The starting design is a 65-residue minibinder directed at the phosphoenolpyruvate synthase regulatory protein of Lactococcus, whose sequence here may represent a single domain. It meets a largely helical site through its first two helices and the loop between them. All structures are computed, and every verdict on binding comes from a prediction of the interface rather than a measurement.

Target: MIISVFSYLRSASHQRTLNQTYFNRVAAIEFAVRYDDGKDPRGFKDADLVLLGISRTSKTPLSMYLANHNLKVANLPLLPEIPVPKEIYDVPKNKLIGLTTTISKLTDIRNNRLQALGLPEGSNYASIARIQGEINYANTIFEVLECPVINVDNRSIEEIAMLIQKKIRSSSSASFFSIPDIQMEVCLIT

Starting design: MSESAKIVGLEFFEATPVIRGELTEEEMKVIFRIWWNKYSDEPKTDEEIDEIYEKTKEIWDKENQ

Structure prediction before any mutation:
């Protein structure tokens, strides 16, 4: 009998079973790509984790990393012009993670890109105000959803994933998943 | 290869550095086919999509040596 890895990883209220269903990494990554842009809200109910955030908060690389560790991850990009889908309110709060950054970090990323393209360094005031508006909007959404928020500035994808794992573990005494700890020189296990 | 196809392919490699080397090339191509169908309006055969994968991988790797 073929075991559906995706249906098992939805991991509703079920406790860990003795016959753990193996989840194919490729299938988890396919899920992450399919539900990367938030345009199909059907993925939220099937996801093990939903990442919310504005552009350049590492949602896609992070969802790929987590999917490589057998988690079904859906992303919801936050834009002030687009209402959040109503389906997000049906997602259990312990499956929601908000990702945030600072305007200074986004400004640095943009300036580095302009320099790499050989374009004049310039402050576009409307662009800076837009970025601040996007950050403020996202914070409003995070407050409404009461979801945990992780700042991604100066953190590797692996570090962010470990912070998510800590949030998931602290919300349940019977964890369904274990994300490998951030590899440290002393604690490497592979 | 069109400029739009090049953009879709380069964005894939920008988004996937943490899984490159973790998956085989065949697995990466399966993922790229899904990526293509998600982010491109132009339907293509799997063989055409695989060709775009290989060409944009080469471009990406040259630019990010």
């Amino acid at each position: 009998m073929i075991i559906s890895v995706f249906s098992y990883l939805r991991s509703a209220s079920h406790q860990r079973t003795l016959n753990q269903t193996y989840f194919n990494r490729v299938a988890a990554i396919e899920f992450a790509v399919r539900y990367d842009d938030g345009k199909d809200p059907r993925g939220f109910k099937d996801a093990d984790l939903v990442l919310l955030g504005i552009s350049r908060t590492s949602k896609t690389p992070l969802s790929m990393y987590l999917a490589n560790h057998n988690l079904k991850v859906a992303n919801l990009p936050l834009l002030p012009e687009i209402p959040v889908p109503k389906e997000i309110y049906d997602v259990p709060k312990n499956k929601l993670i908000g990702l945030t950054t600072t305007i200074s970090k986004l400004t640095d990323i943009r300036n580095n890109r302009l320099q790499a393209l050989g374009l004049p360094e310039g402050s576009n005031y409307a662009s800076i105000a837009r970025i601040q508006g996007e950050i403020n909007y996202a914070n409003t959404i995070f407050e409404v959803l009461e979801c945990p928020v992780i700042n991604v500035d100066n953190r590797s994808i692996e570090e962010i994933a470990m912070l998510i794992q800590k949030k998931i573990r602290s919300s349940s005494s019977a964890s369904f998943f274990s994300i490998p700890d951030i590899q440290m020189e002393v604690c490497l296990i592979t | 290869m069109s400029e739009s196809a090049k953009i879709v392919g380069l964005e894939f490699f920008e988004a996937t550095p943490v899984i490159r080397g973790e998956l085989t090339e065949e697995e990466m191509k399966v993922i790229f086919r899904i990526w293509w169908n998600k982010y491109s309006d132009e339907p293509k055969t799997d063989e055409e999509i695989d060709e775009i994968y290989e060409k944009t991988k080469e471009i990406w790797d040259k630019e990010n040596q």

On binder helix 1, Glu14 forms a salt bridge with target Arg56, and Ala15 rests on Thr60. In the loop, Val18, Ile19 and Leu23 cover target Ile29, Met64, Tyr65, Asn68 and Ile157. On helix 2, Ile31, Ile34 and Trp35 line the target surface around Ile29, Glu30 and Val33, while Lys38 and Tyr39 reach its acidic loop residues Asp37 and Asp36, respectively. Mutations always refer to the binder. Each variant is built from and compared with the reference, the best design so far.

The A15L/I34N variant is built from the starting design and is predicted to be the weaker binder. Leu15 keeps the contact with target Thr60 and adds Pro61, but Asn34 only grazes target Glu30 and Val33, against which isoleucine sat firmly. Losing that hydrophobic cover is a plausible cost, although the two mutations cannot be separated.

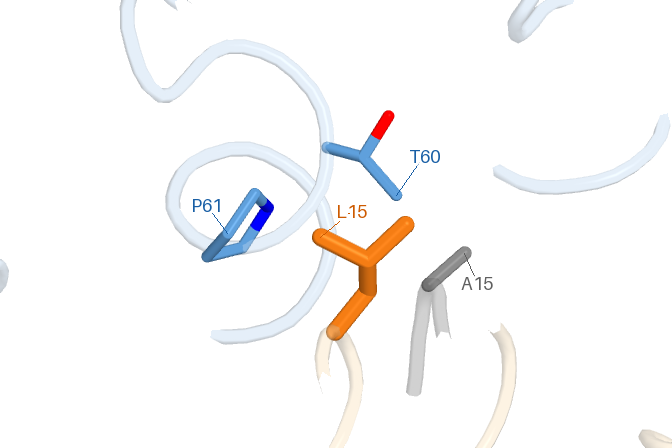
A15L beside target Thr60 and Pro61, with the old side chain gray, the new one orange and target residues blue. Here and below, any dashes link polar atoms that lie close in one sampled model; the description keeps to bonds found in a majority of the models.

Where V18A/L23Y is made, predicted affinity climbs. The smaller Ala18 still contacts target Tyr65 and Ile157. Tyr23 gives up leucine's contact with target Ile29, lies against Tyr22 and Asn68, and hydrogen-bonds to the latter. The pose shifts, and binder Ile19 loses Ile29, Ile31 loses Glu30, and Glu22 loses its backbone hydrogen bond to Arg25. A smaller residue at one loop position and an aromatic ring at another may together seat the binder better. This variant becomes the reference.

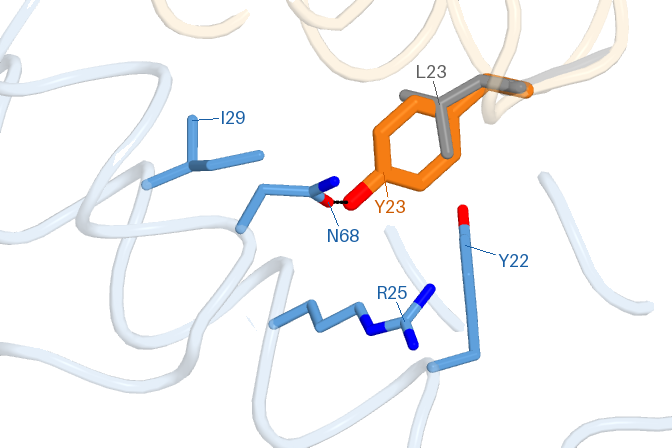
L23Y with target Tyr22, Arg25, Ile29 and Asn68, the old binder laid onto the new pose.

Variant A15W/K38A is predicted to be strongly affinity-lowering. No reliable binding arrangement emerges, so the explanation rests on the old contacts. Lys38 touches target Val33, hydrogen-bonds to the backbone of Arg34 and pairs with Asp37, and alanine can supply neither polar interaction. Tryptophan may also be too bulky for the place Ala15 occupies against target Thr60.

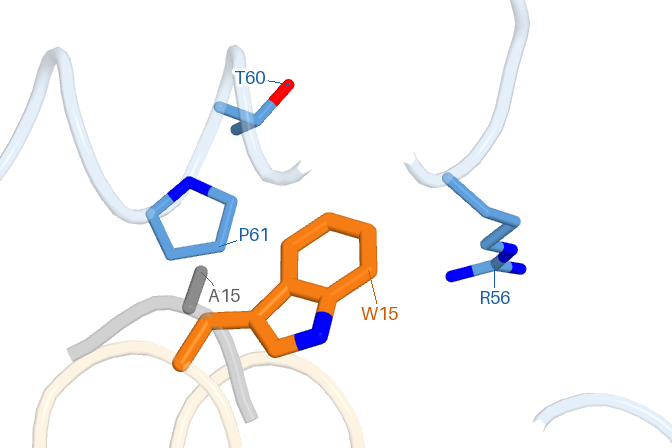
A15W with target Arg56, Thr60 and Pro61.

The K6T/E63P variant is expected to keep roughly the affinity of the reference. Binder Lys6 and Glu63, on helices 1 and 3, only brush target Ala116, and neither replacement makes a lasting contact. There seems to be little to lose at this edge, and the reference is retained.

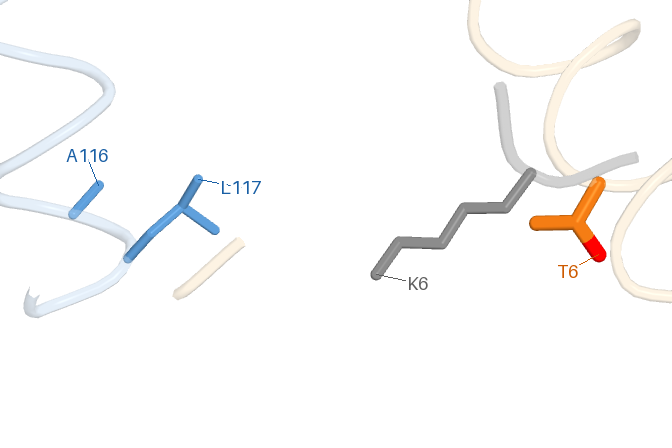
K6T with target Ala116 and Leu117.

The V30A/Y39H variant should, by prediction, bind less tightly than the reference. The local contacts do not explain this: Ala30 still meets target Tyr8, and His39, like tyrosine, lies against and hydrogen-bonds to target Asp36. Elsewhere, binder Glu27 gains a hydrogen bond to Tyr22, Ile34 reaches Val5 and Trp35 reaches Met64, while Ala18 loses Ile157, Tyr23 loses its packing against Asn68, and Lys38 loses Val33. The smaller side chains may let the binder settle less favorably.

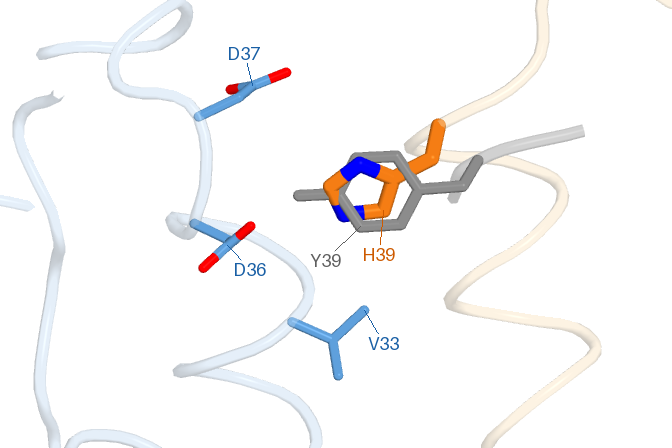
Y39H with target Val33, Asp36 and Asp37.

In the model, E27Q/E63Q leaves the binder holding the target more tightly. Gln27 lies against target Tyr22 just as glutamate did. Gln63 turns a glancing contact with target Ala116 into a close one and hydrogen-bonds to its backbone; an amide can donate to a backbone carbonyl, which a carboxylate cannot. That bond or the removal of negative charge could contribute. Both mutations are carried forward in the new reference.

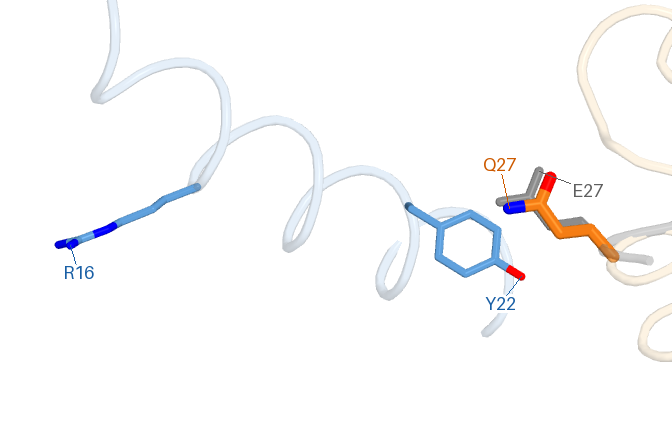
E27Q with target Arg16 and Tyr22.

The E14P/I31L variant, built from this reference, is predicted to be a far weaker binder, and it has no dependable placement on the target. Glu14 had formed salt bridges with target Arg56 and Arg113, and Ile31 had rested on Ile29. Proline removes the charge, but it also lacks a backbone amide hydrogen and may distort helix 1. Leucine's different branching could fit poorly against target Ile29 as well.

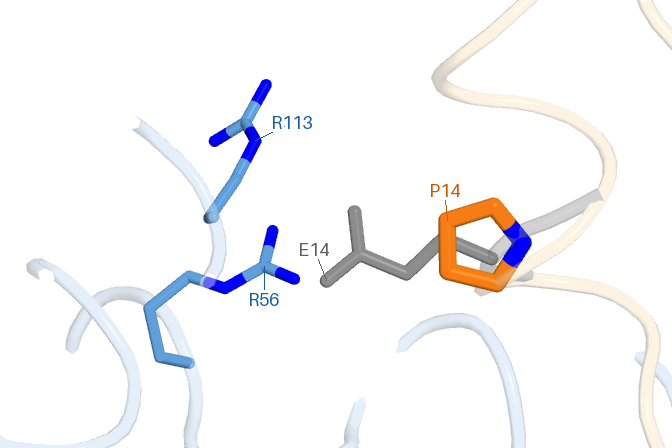
E14P with target Arg56 and Arg113, the variant laid onto the earlier design's pose.

Where A18L/I34N is made, computed affinity falls sharply. The model again fails to place the binder with confidence. Leucine may crowd the space that Ala18 fills beside target Tyr65 and Ile157, while asparagine puts a polar group where Ile34 covered target Glu30 and Val33. Both variants carrying I34N lose ground, though with different partners and references.

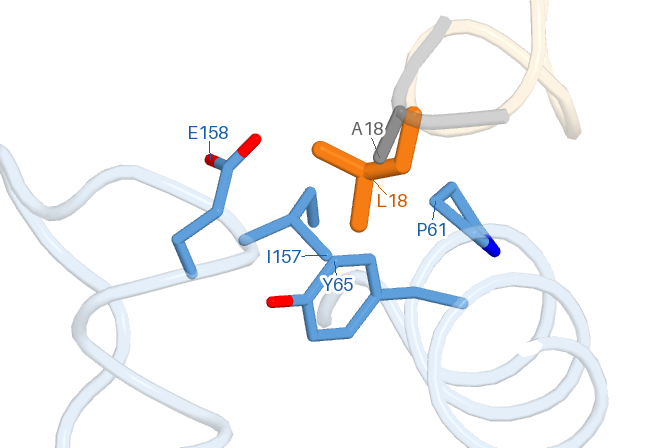
A18L with target Pro61, Tyr65, Ile157 and Glu158, the variant laid onto the earlier design's pose.

Variant Y23F/Q63W is predicted to be affinity-preserving. Phe23 cannot hydrogen-bond to target Asn68, but it stays against that residue and Tyr22 and adds Arg25 and Ile29. Binder Glu22 also loses a hydrogen bond to Asn68, and Trp63 makes no persistent contact in place of glutamine's bond to Ala116. Either these bonds are worth little or the broader ring contact offsets their loss. The reference is unchanged.

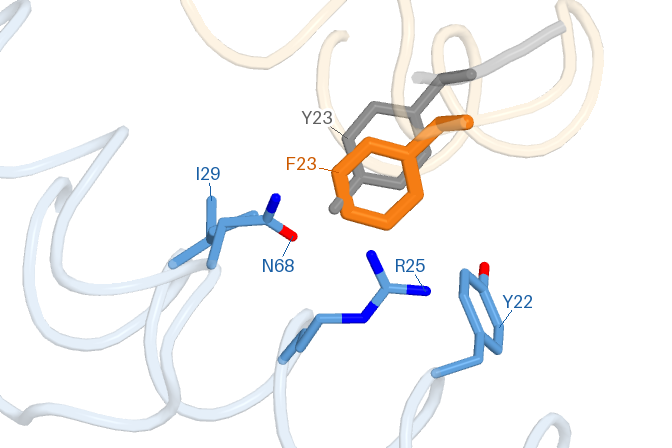
Y23F with target Tyr22, Arg25, Ile29 and Asn68.

The A18I/Y39F variant is expected to lose affinity for the target. Ile18 adds target Glu158 to its contacts with Tyr65 and Ile157. Phe39 touches target Val33 and Asp36 but lacks the hydroxyl that bonded to the aspartate. Binder Ala15 also parts from Thr60, and Trp35 from Val33. Extra bulk at position 18 may push these neighbors away, and the missing hydrogen bond may add to the cost.

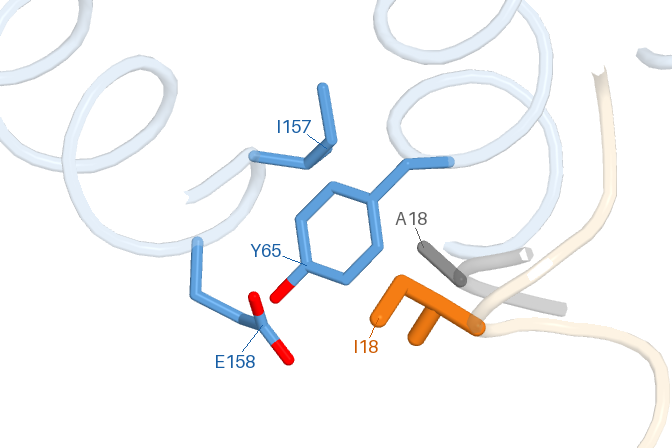
A18I with target Tyr65, Ile157 and Glu158.

The I34L/Y39F variant should, by prediction, bind much less tightly than the reference. Leu34 keeps target Glu30 but loses Val33, and Phe39 again touches Asp36 without a hydrogen bond. Binder Trp35 also loses Val33, and Ala18 loses Ile157. The drop is larger than with A18I/Y39F, which suggests that side-chain shape at position 34 matters as well as hydrophobicity.

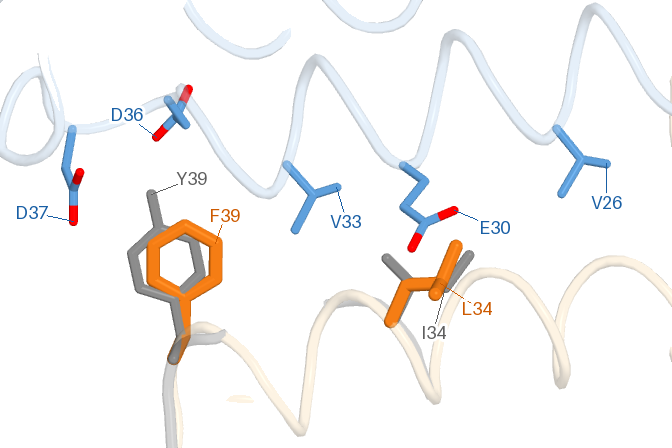
I34L and Y39F with target Val26, Glu30, Val33, Asp36 and Asp37.

In the model, I34A/K38R leaves the binder holding the target far less tightly. No trustworthy bound position is found. Alanine is probably too short to replace Ile34 over target Glu30 and Val33. Arginine keeps the charge of Lys38, but its broad, flat end may not reproduce lysine's bonds to target Asp37 and the Arg34 backbone. Either change could be responsible.

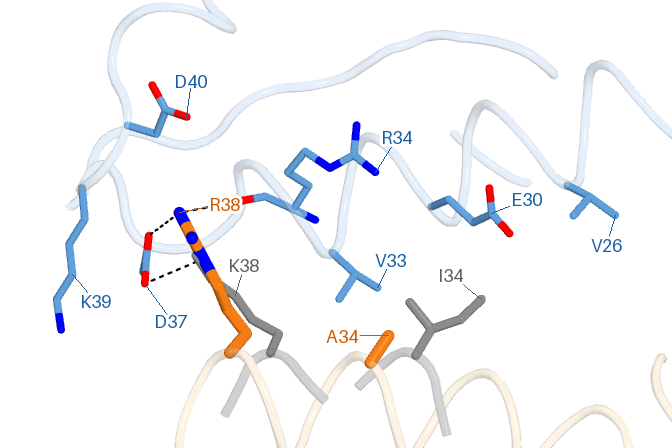
I34A and K38R with target Val26, Glu30, Val33, Arg34, Asp37, Lys39 and Asp40.

The E11N/E14N variant is predicted to be neither appreciably stronger nor weaker than the reference, which stays in place. Glu11 had paired with target Arg113, and Glu14 with Arg56 and Arg113. Asn11 has no stable contact, and Asn14 only skims target Pro61. These salt bridges appear dispensable, perhaps because water competes for the charges. The loss with E14P/I31L therefore more likely reflects proline or the change at position 31.

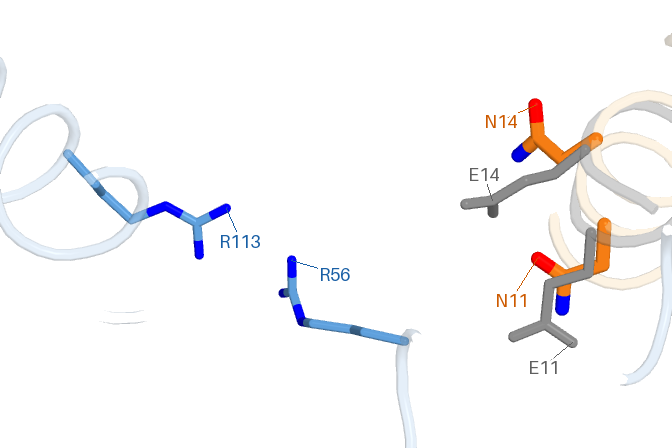
E11N and E14N with target Arg56 and Arg113.

Where E22G/K38V is made, predicted affinity drops steeply. Gly22 loses glutamate's hydrogen bond to target Asn68 and may loosen the loop. Val38 touches target Val33 and Lys39 but cannot bond to Asp37 or the Arg34 backbone. Binder Tyr39 gains contacts with Val33 and Lys39, while Ile34 loses Val33. Because the Glu22 bond also disappears in the tolerated Y23F/Q63W variant, losing lysine is the likelier cause.

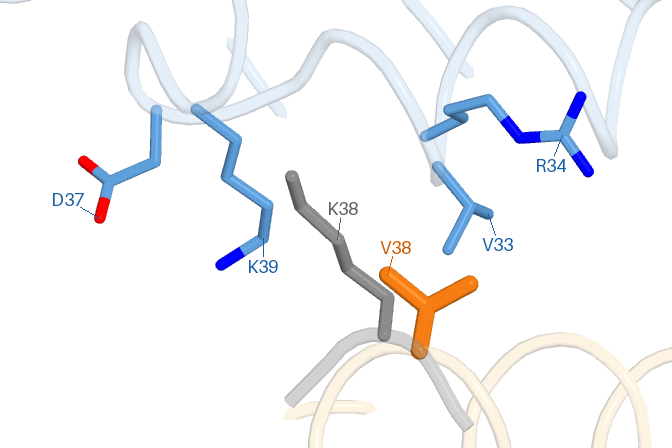
K38V with target Val33, Arg34, Asp37 and Lys39.

Variant K6R/T16V is predicted to be affinity-preserving. Arg6 hydrogen-bonds to the backbone of target Leu117, which lysine only grazed, and Val16 remains as marginal a contact for target Met64 as threonine was. An added bond at this edge seems to bring little, and neither mutation is kept.

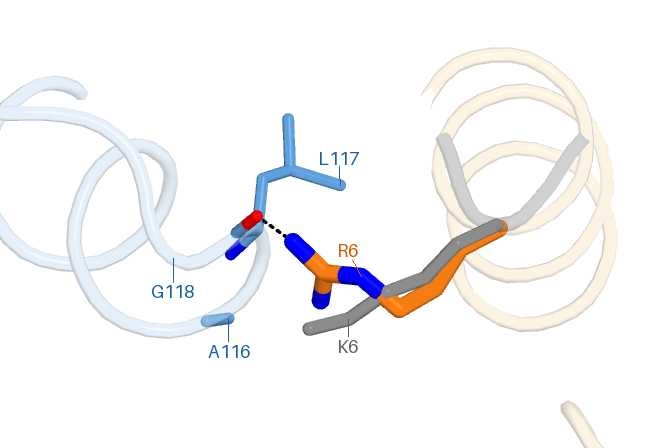
K6R with target Ala116, Leu117 and Gly118.

The best design overall is V18A/L23Y/E27Q/E63Q. It is predicted to bind far better than the starting design, and its interface is modelled with confidence.

Final design: MSESAKIVGLEFFEATPAIRGEYTEEQMKVIFRIWWNKYSDEPKTDEEIDEIYEKTKEIWDKQNQ

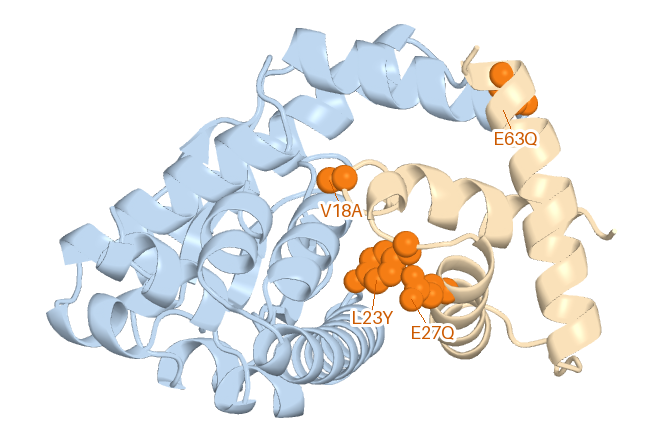
The final complex, with the target pale blue, the binder pale orange and side chains that differ from the start as orange spheres.

Because mutations come in pairs, preferences at single positions remain inferences. On binder helix 2, the predictions favor Ile34 over target Glu30 and Val33, Lys38 reaching Asp37 and the Arg34 backbone, and Tyr39 bonded to Asp36. Every variant that replaces one of these fares worse, even with a similar side chain. Binder Ile19, Ile31 and Trp35 supply the surrounding hydrophobic contacts, though Ile19 and Trp35 are never varied.

The predictions also favor small residues at binder positions 15 and 18, facing target Thr60 and the Tyr65 and Ile157 surface, and an aromatic ring at position 23 against target Tyr22 and Asn68. Glutamines at 27 and 63 are favored as a pair, while positions 6, 11, 16 and 63 tolerate change and position 14 accepts asparagine. The predictions argue against bulk at 15 or 18, proline at 14 together with leucine at 31, and changes that pull helix 2 away from target Val33 and the neighboring aspartates.